Biochemist: This site on the DUF1491 domain-containing protein from Novispirillum itersonii mixes greasy side chains, exposed strand backbone and charges of both signs. How does a nanobody satisfy all three?

The target is: MSELRLNSKLRVQALIRSCAARDVFAAVVTSGDPDRGAVLVKLNLFAEGCQVLVQGRTVEGVVHWRLGTGPAPVPEAEADAFIDRQRTYDEDLWVVELENPKAVFDLFVVED

The starting nanobody is: QVQLVESGGGLVQAGASLRLSCAASGSISIDDANAVGWYRQAPGKQRELVAAIQIGIDDANYADSVKGRFTISRDRAKNMVYLQMNSLKPEDTAVYYCNFRVIKGSRRDDSWGQGTQVTVSS

The predicted pose of the binder on its target:
Amino acid sequence: MSELRLNSKLRVQALIRSCAARDVFAAVVTSGDPDRGAVLVKLNLFAEGCQVLVQGRTVEGVVHWRLGTGPAPVPEAEADAFIDRQRTYDEDLWVVELENPKAVFDLFVVED
Amino acid sequence: QVQLVESGGGLVQAGASLRLSCAASGSISIDDANAVGWYRQAPGKQRELVAAIQIGIDDANYADSVKGRFTISRDRAKNMVYLQMNSLKPEDTAVYYCNFRVIKGSRRDDSWGQGTQVTVSS
């Protein structure tokens, strides 16, 4: 079971490589626990604001994403405040920032 | 303050190789950045990512158009970033820019070099 799951570092690497393949810049802002760290993705839309995706898993272990700041973009300061609050509760979090990420939105299966 | 100086550009024939270098100077090292990399801009086109190293995970990523032909690397002791460009095509003609990116909370600092011209003739 655990052998079939990528660790957190490998999942972050795969995400960044997928972004680069579609000409979307991604950066690791905060490194988390390489094995089990949860991943936050900050979507920087610049003039349109920011969104934050929070990674979770279903009971079957399937990775899914939730909009932590709500369905509409928010100011960058609000997104950063949300991220800072999550890091206060969990020191093992990864934070990855994507710039102008519309070309990779289909990589994220967002749960309603 | 970080100052970046690119070198190694030039005029070459298709199929040739070039190695670009980026020297970083000032009070900050490569290891203080979140990402270091190379971008390029051809006339009349937007600046595009070529390759970057994610410092925190020590992993490189590439644009599809250069994957397998270009290799990014760094030398921590010399504070240098390199781009080995093999099997050059006329489509690789552009000004190549070195970039250091620091992201701390909402603060984002991009440092750019002045660029080095690469021209690939058929």

Structural biologist: We can ask one step at a time, numbering each chain sequentially rather than by an antibody scheme. Every structure and effect on binding here is computed, not measured.

Biochemist: Take Asp59Val, in the binder's CDR2. The aspartate lies against target Gln13 and forms a salt bridge with Arg17. Does binding go up, down or stay flat?

Structural biologist: Down, and sharply, in the prediction. No reliable complex emerges, probably because valine cannot balance the arginine's charge.

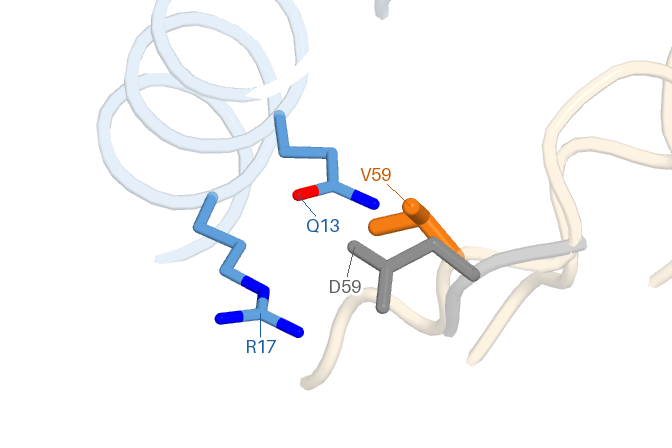
Asp59Val overlaid on the earlier pose, with the old side chain gray, the new one orange, and target Gln13 and Arg17 blue. Each close-up shows one of several predicted models, with close polar atoms joined by dashes; the description keeps to bonds found in a majority of the models.

Biochemist: Binder Arg108, in CDR3, pairs with target Glu76, Glu97 and Glu99, though it also sits near the positive Lys42. How does Arg108Thr alter the interaction?

Structural biologist: The predicted interaction is greatly diminished, and the binder's placement becomes uncertain. Threonine is short and neutral, so it presumably leaves that acidic cluster without a partner.

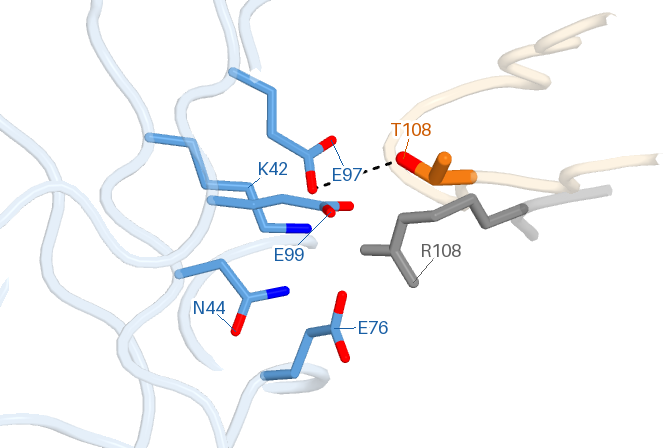
Arg108Thr beside target Lys42, Glu76, Glu97 and Glu99.

Biochemist: Glutamine reaches further toward those glutamates. Is binding impaired by Arg108Gln?

Structural biologist: Yes, severely, according to the model, which again finds no dependable arrangement. Length and hydrogen bonding apparently cannot replace the charged group.

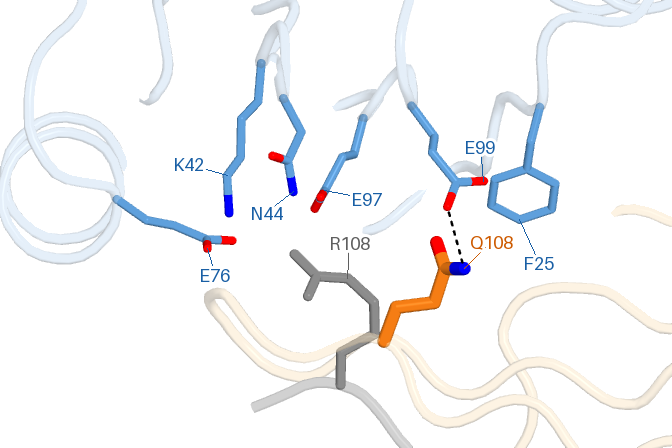
Arg108Gln with target Phe25, Lys42, Glu76, Glu97 and Glu99.

Biochemist: Binder Ile57, in CDR2, rests on target Val28 and Trp94. Would Ile57Gln make a stronger or weaker binder?

Structural biologist: Much weaker, as predicted, with no trustworthy docking. A polar amide is probably a poor match for that hydrophobic patch.

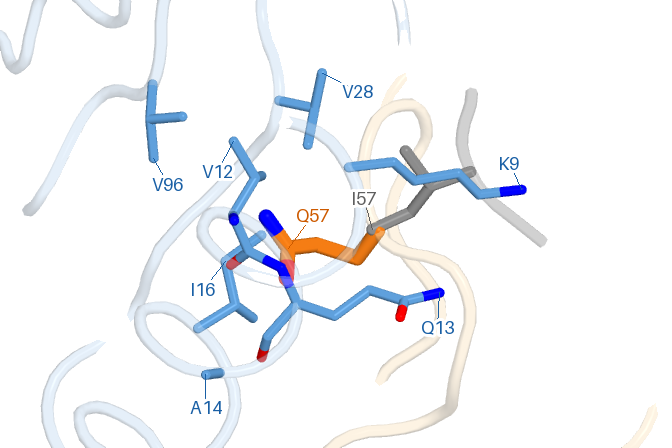
Ile57Gln overlaid on the earlier pose, near target Gln13, Ile16 and Val28.

Biochemist: In the binder, CDR1's Asn34 hydrogen-bonds to the backbone of target Val28, and CDR3's Gly105 grazes target Lys42 and Asp80. How would Asn34Ile with Gly105Arg change engagement?

Structural biologist: Predicted engagement is about unchanged, and neither mutation is kept. Ile34 leans on target Ala27, while Arg105 finds no lasting partner. Binder Ala35 gains contact with target Phe25, but Arg108 loses both its bridge to Glu99 and its proximity to Lys42. Gains and losses may cancel.

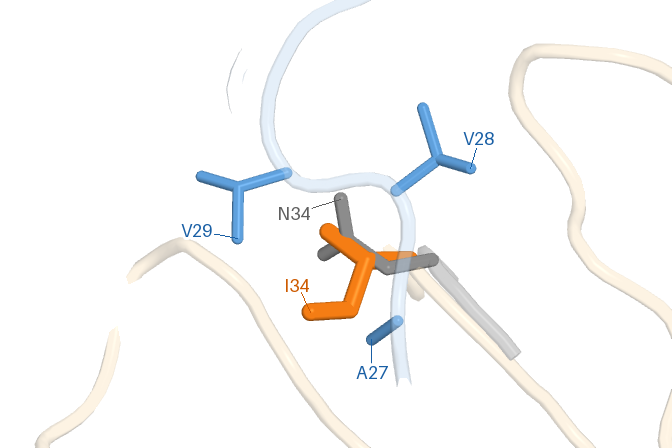
Asn34Ile beside target Ala27, Val28 and Val29.

Biochemist: Now pair Asn34Ser, at that same backbone contact, with Arg101Gln. Binder Arg101, in CDR3, lies on target Phe25 and bridges to Glu99. Up, down or flat?

Structural biologist: Far down in the calculation, with no convincing complex. Serine may be too short for the hydrogen bond, and glutamine gives up the salt bridge, but their effects cannot be separated.

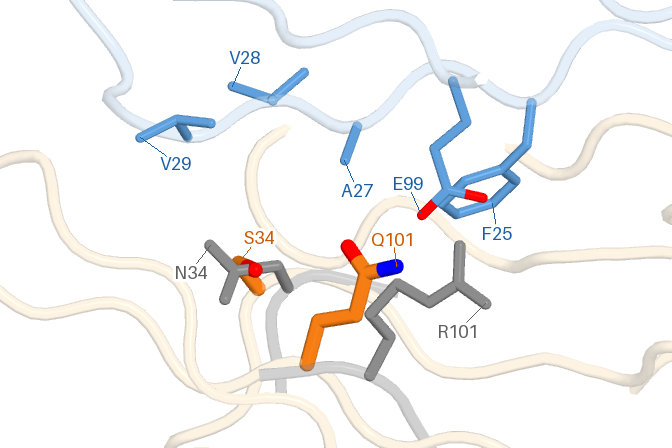
Arg101Gln and Asn34Ser with target Phe25, Val28 and Glu99.

Biochemist: Return to binder Asp59, facing target Gln13 and Arg17. What does Asp59His do to the interaction?

Structural biologist: It is heavily diminished in the model, and the pose is unresolved. Histidine is polar but, like valine, lacks a negative charge, which suggests that Arg17 needs an acidic partner.

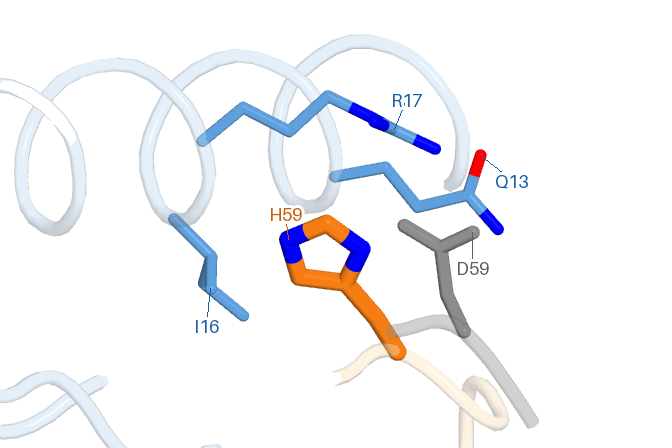
Asp59His near target Gln13, Ile16 and Arg17.

Biochemist: Consider Ile57Asn with Arg108Lys, changing the binder's contacts with the Val28 and Trp94 patch and with the three glutamates. Is binding impaired?

Structural biologist: Yes, predicted binding falls steeply, and the binder has no settled position. Lysine keeps the charge but offers fewer hydrogen bonds than arginine. Still, the polar residue at 57 could explain the loss alone.

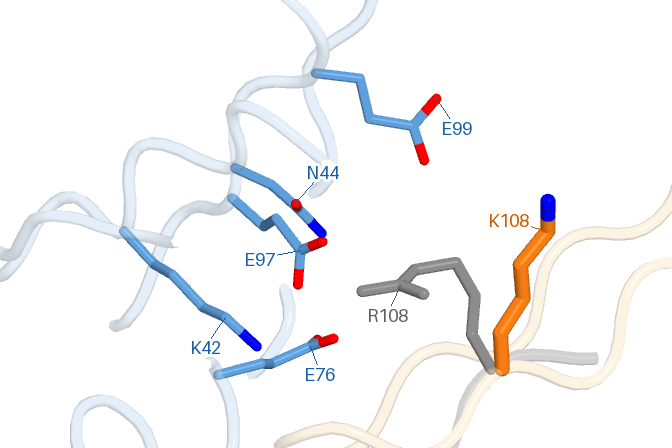
Arg108Lys overlaid on the earlier pose, among target Lys42, Glu76, Glu97 and Glu99.

Biochemist: Binder Val102, in CDR3, has no persistent contact with the target. Is Val102Leu stronger or weaker?

Structural biologist: Stronger, by prediction, and it becomes the best design so far. Leucine makes no persistent contact either, so the contacts don't explain the gain. It might help shape the loop.

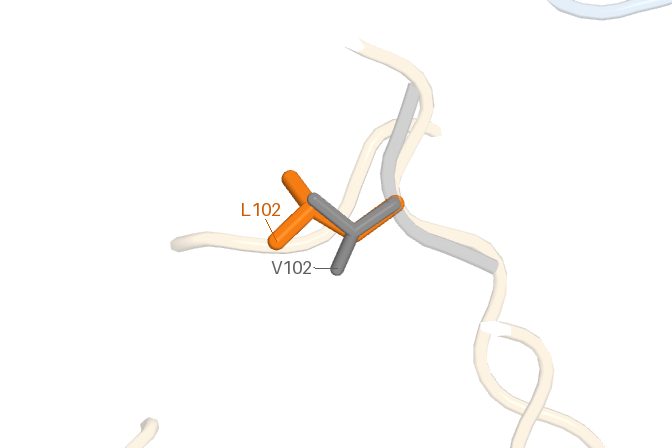
Val102Leu, with no target residue close enough to draw.

Biochemist: With Leu102 in place, binder Gly56 in CDR2 makes a backbone hydrogen bond to target Ser31. How would Gly56Leu change engagement?

Structural biologist: It strengthens modelled engagement and is carried forward. Leucine settles against target Val28 and Thr30, while the Ser31 bond disappears and binder Ile57 loses a contact with Gln13. Covering that strand with a nonpolar side chain seems to outweigh both losses.

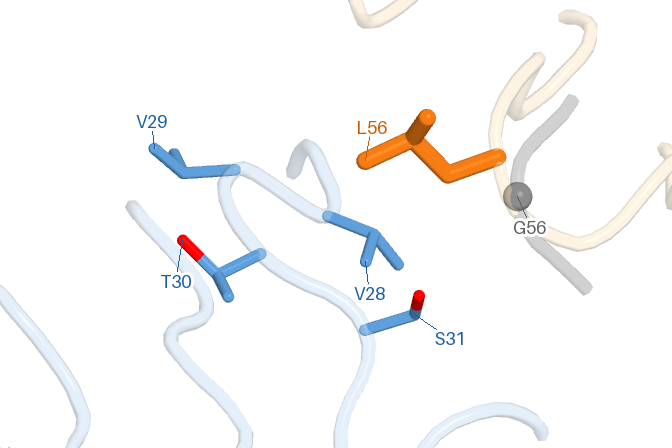
Gly56Leu along target Val28, Val29, Thr30 and Ser31.

Biochemist: In this design, binder Ile57 still rests on target Val28 and Trp94, and Arg108 bridges to Glu76 and Glu97. Ile57Thr with Arg108Lys: up, down or flat?

Structural biologist: Well down on the best design so far, the model says, with no credible pose. Threonine keeps isoleucine's branching but is smaller and more polar. Lysine again has company, so its own effect stays unknown.

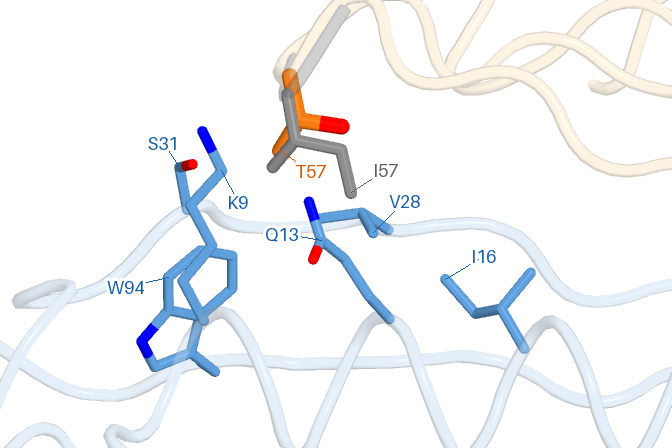
Ile57Thr near target Ile16, Val28 and Trp94.

Biochemist: How does Ile57Asp alone, at that same patch, alter the interaction?

Structural biologist: The computed interaction is drastically diminished, and no clear binding mode remains. Burying a carboxylate against valine and tryptophan should be costly. Together with the glutamine result, it argues for a hydrophobic residue here.

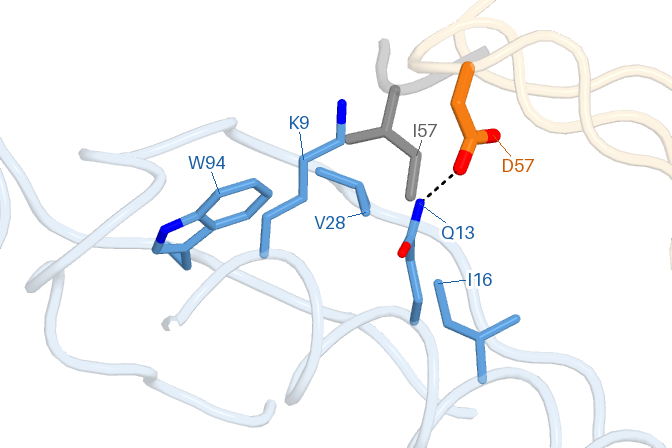
Ile57Asp with target Lys9, Ile16, Val28 and Trp94.

Biochemist: Neither Val36 in the binder's CDR1 nor Asp109 in its CDR3 regularly touches the target. Is binding impaired by Val36Met with Asp109Tyr?

Structural biologist: Not at all; it's predicted to be enhanced, and both join Leu56 and Leu102 in the best design so far. Neither new residue holds a contact with the target, so the reason is unclear, and either could be responsible.

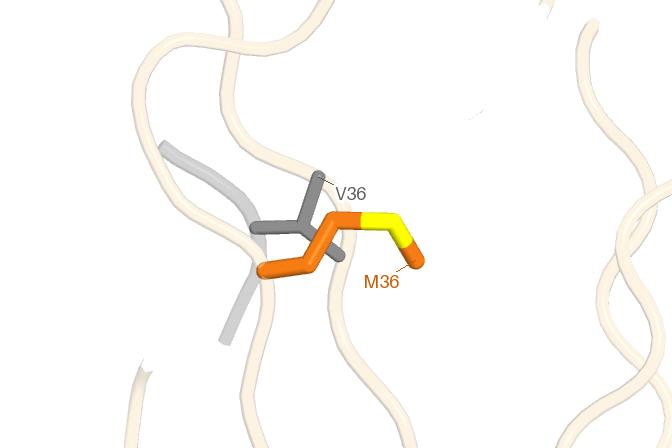
Val36Met, with no target residue near enough to show.

Biochemist: Here binder Arg108 bridges to all three glutamates, still near target Lys42. Would Arg108Tyr be stronger or weaker?

Structural biologist: Far weaker, by the calculation. Tyrosine hydrogen-bonds to target Glu99, but the salt bridges vanish, as do binder Gln54's contact with Ala27 and Ile103's with Glu97. A neutral hydroxyl seems a poor substitute for that network.

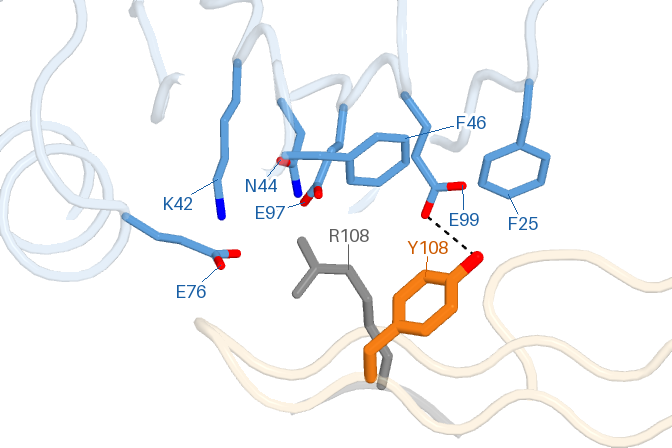
Arg108Tyr among target Phe25, Phe46, Glu76, Glu97 and Glu99.

Biochemist: In CDR2, binder Leu56 now covers target Val28, Val29 and Thr30, and Asn61 lies against Ile16 and Ala20. How would Leu56Asn with Asn61Thr change engagement?

Structural biologist: It weakens predicted engagement, so both are dropped. Asn56 touches Val28 and hydrogen-bonds to its backbone, while Thr61 contacts Arg17 instead. Binder Leu49, Ile103 and Ser106 lose contacts with target Asp23, Val29 and Glu76, respectively. Reduced nonpolar coverage is a plausible cause, though either mutation could contribute.

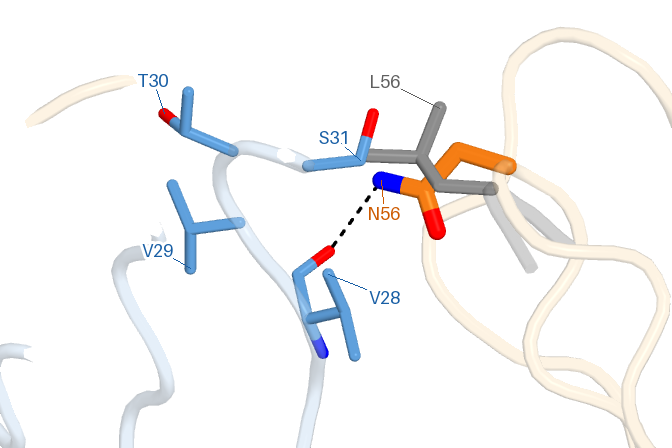
Leu56Asn beside target Val28, Val29, Thr30 and Ser31.

Biochemist: And Arg108Gly, removing the binder side chain that meets the three glutamates? Up, down or flat?

Structural biologist: Down by a wide margin, as modelled. The binder adopts a different pose, with Gly108 making a backbone-to-backbone hydrogen bond to target Val29. That suggests the arginine helps set the binder's orientation.

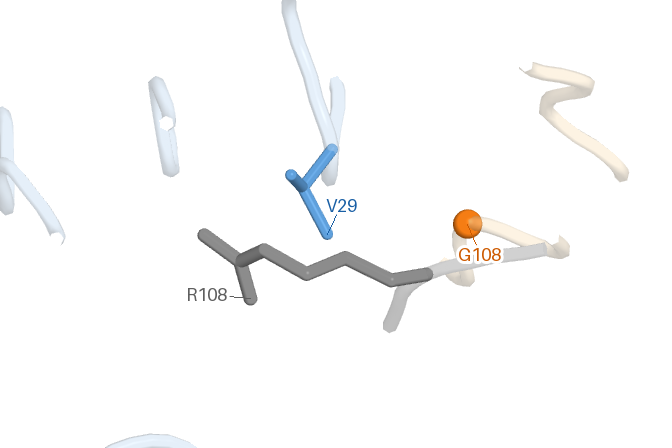
Arg108Gly near target Val29, with the earlier binder overlaid on the variant's pose.

Biochemist: Which design comes out best overall?

Structural biologist: The one carrying Val36Met, Gly56Leu, Val102Leu and Asp109Tyr. It is predicted to bind far better than the start, and its interface is modelled with confidence.

Its sequence is: QVQLVESGGGLVQAGASLRLSCAASGSISIDDANAMGWYRQAPGKQRELVAAIQILIDDANYADSVKGRFTISRDRAKNMVYLQMNSLKPEDTAVYYCNFRLIKGSRRYDSWGQGTQVTVSS

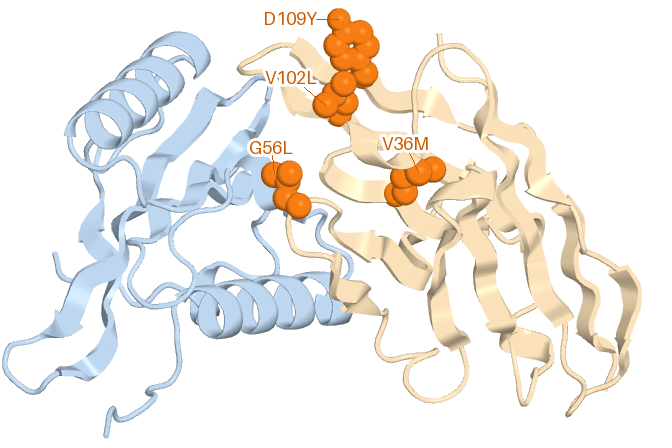
The final complex, with the target pale blue, the binder pale orange and side chains that differ from the start as orange spheres.

Biochemist: So what does this target want from a binder?

Structural biologist: The predictions favor two charged anchors with hydrophobic packing between them. Binder Arg108 meets the target's Glu76, Glu97 and Glu99, and Asp59 meets Arg17. Ile57 covers Val28 and Trp94, while Leu56 extends that cover along the strand to Thr30.

Around these, binder Gln54 and Asn34 hydrogen-bond to the strand's backbone, and Arg101 engages Phe25 and Glu99, though none is tested alone. Leucine at 102 and the Met36 and Tyr109 pair are also favored, despite having no steady contact.

The predictions argue against neutral replacements at 108, losing the acid at 59, and polar or charged side chains at 57. Above all, they favor keeping those charge pairs intact while adding nonpolar contact along the target's strand.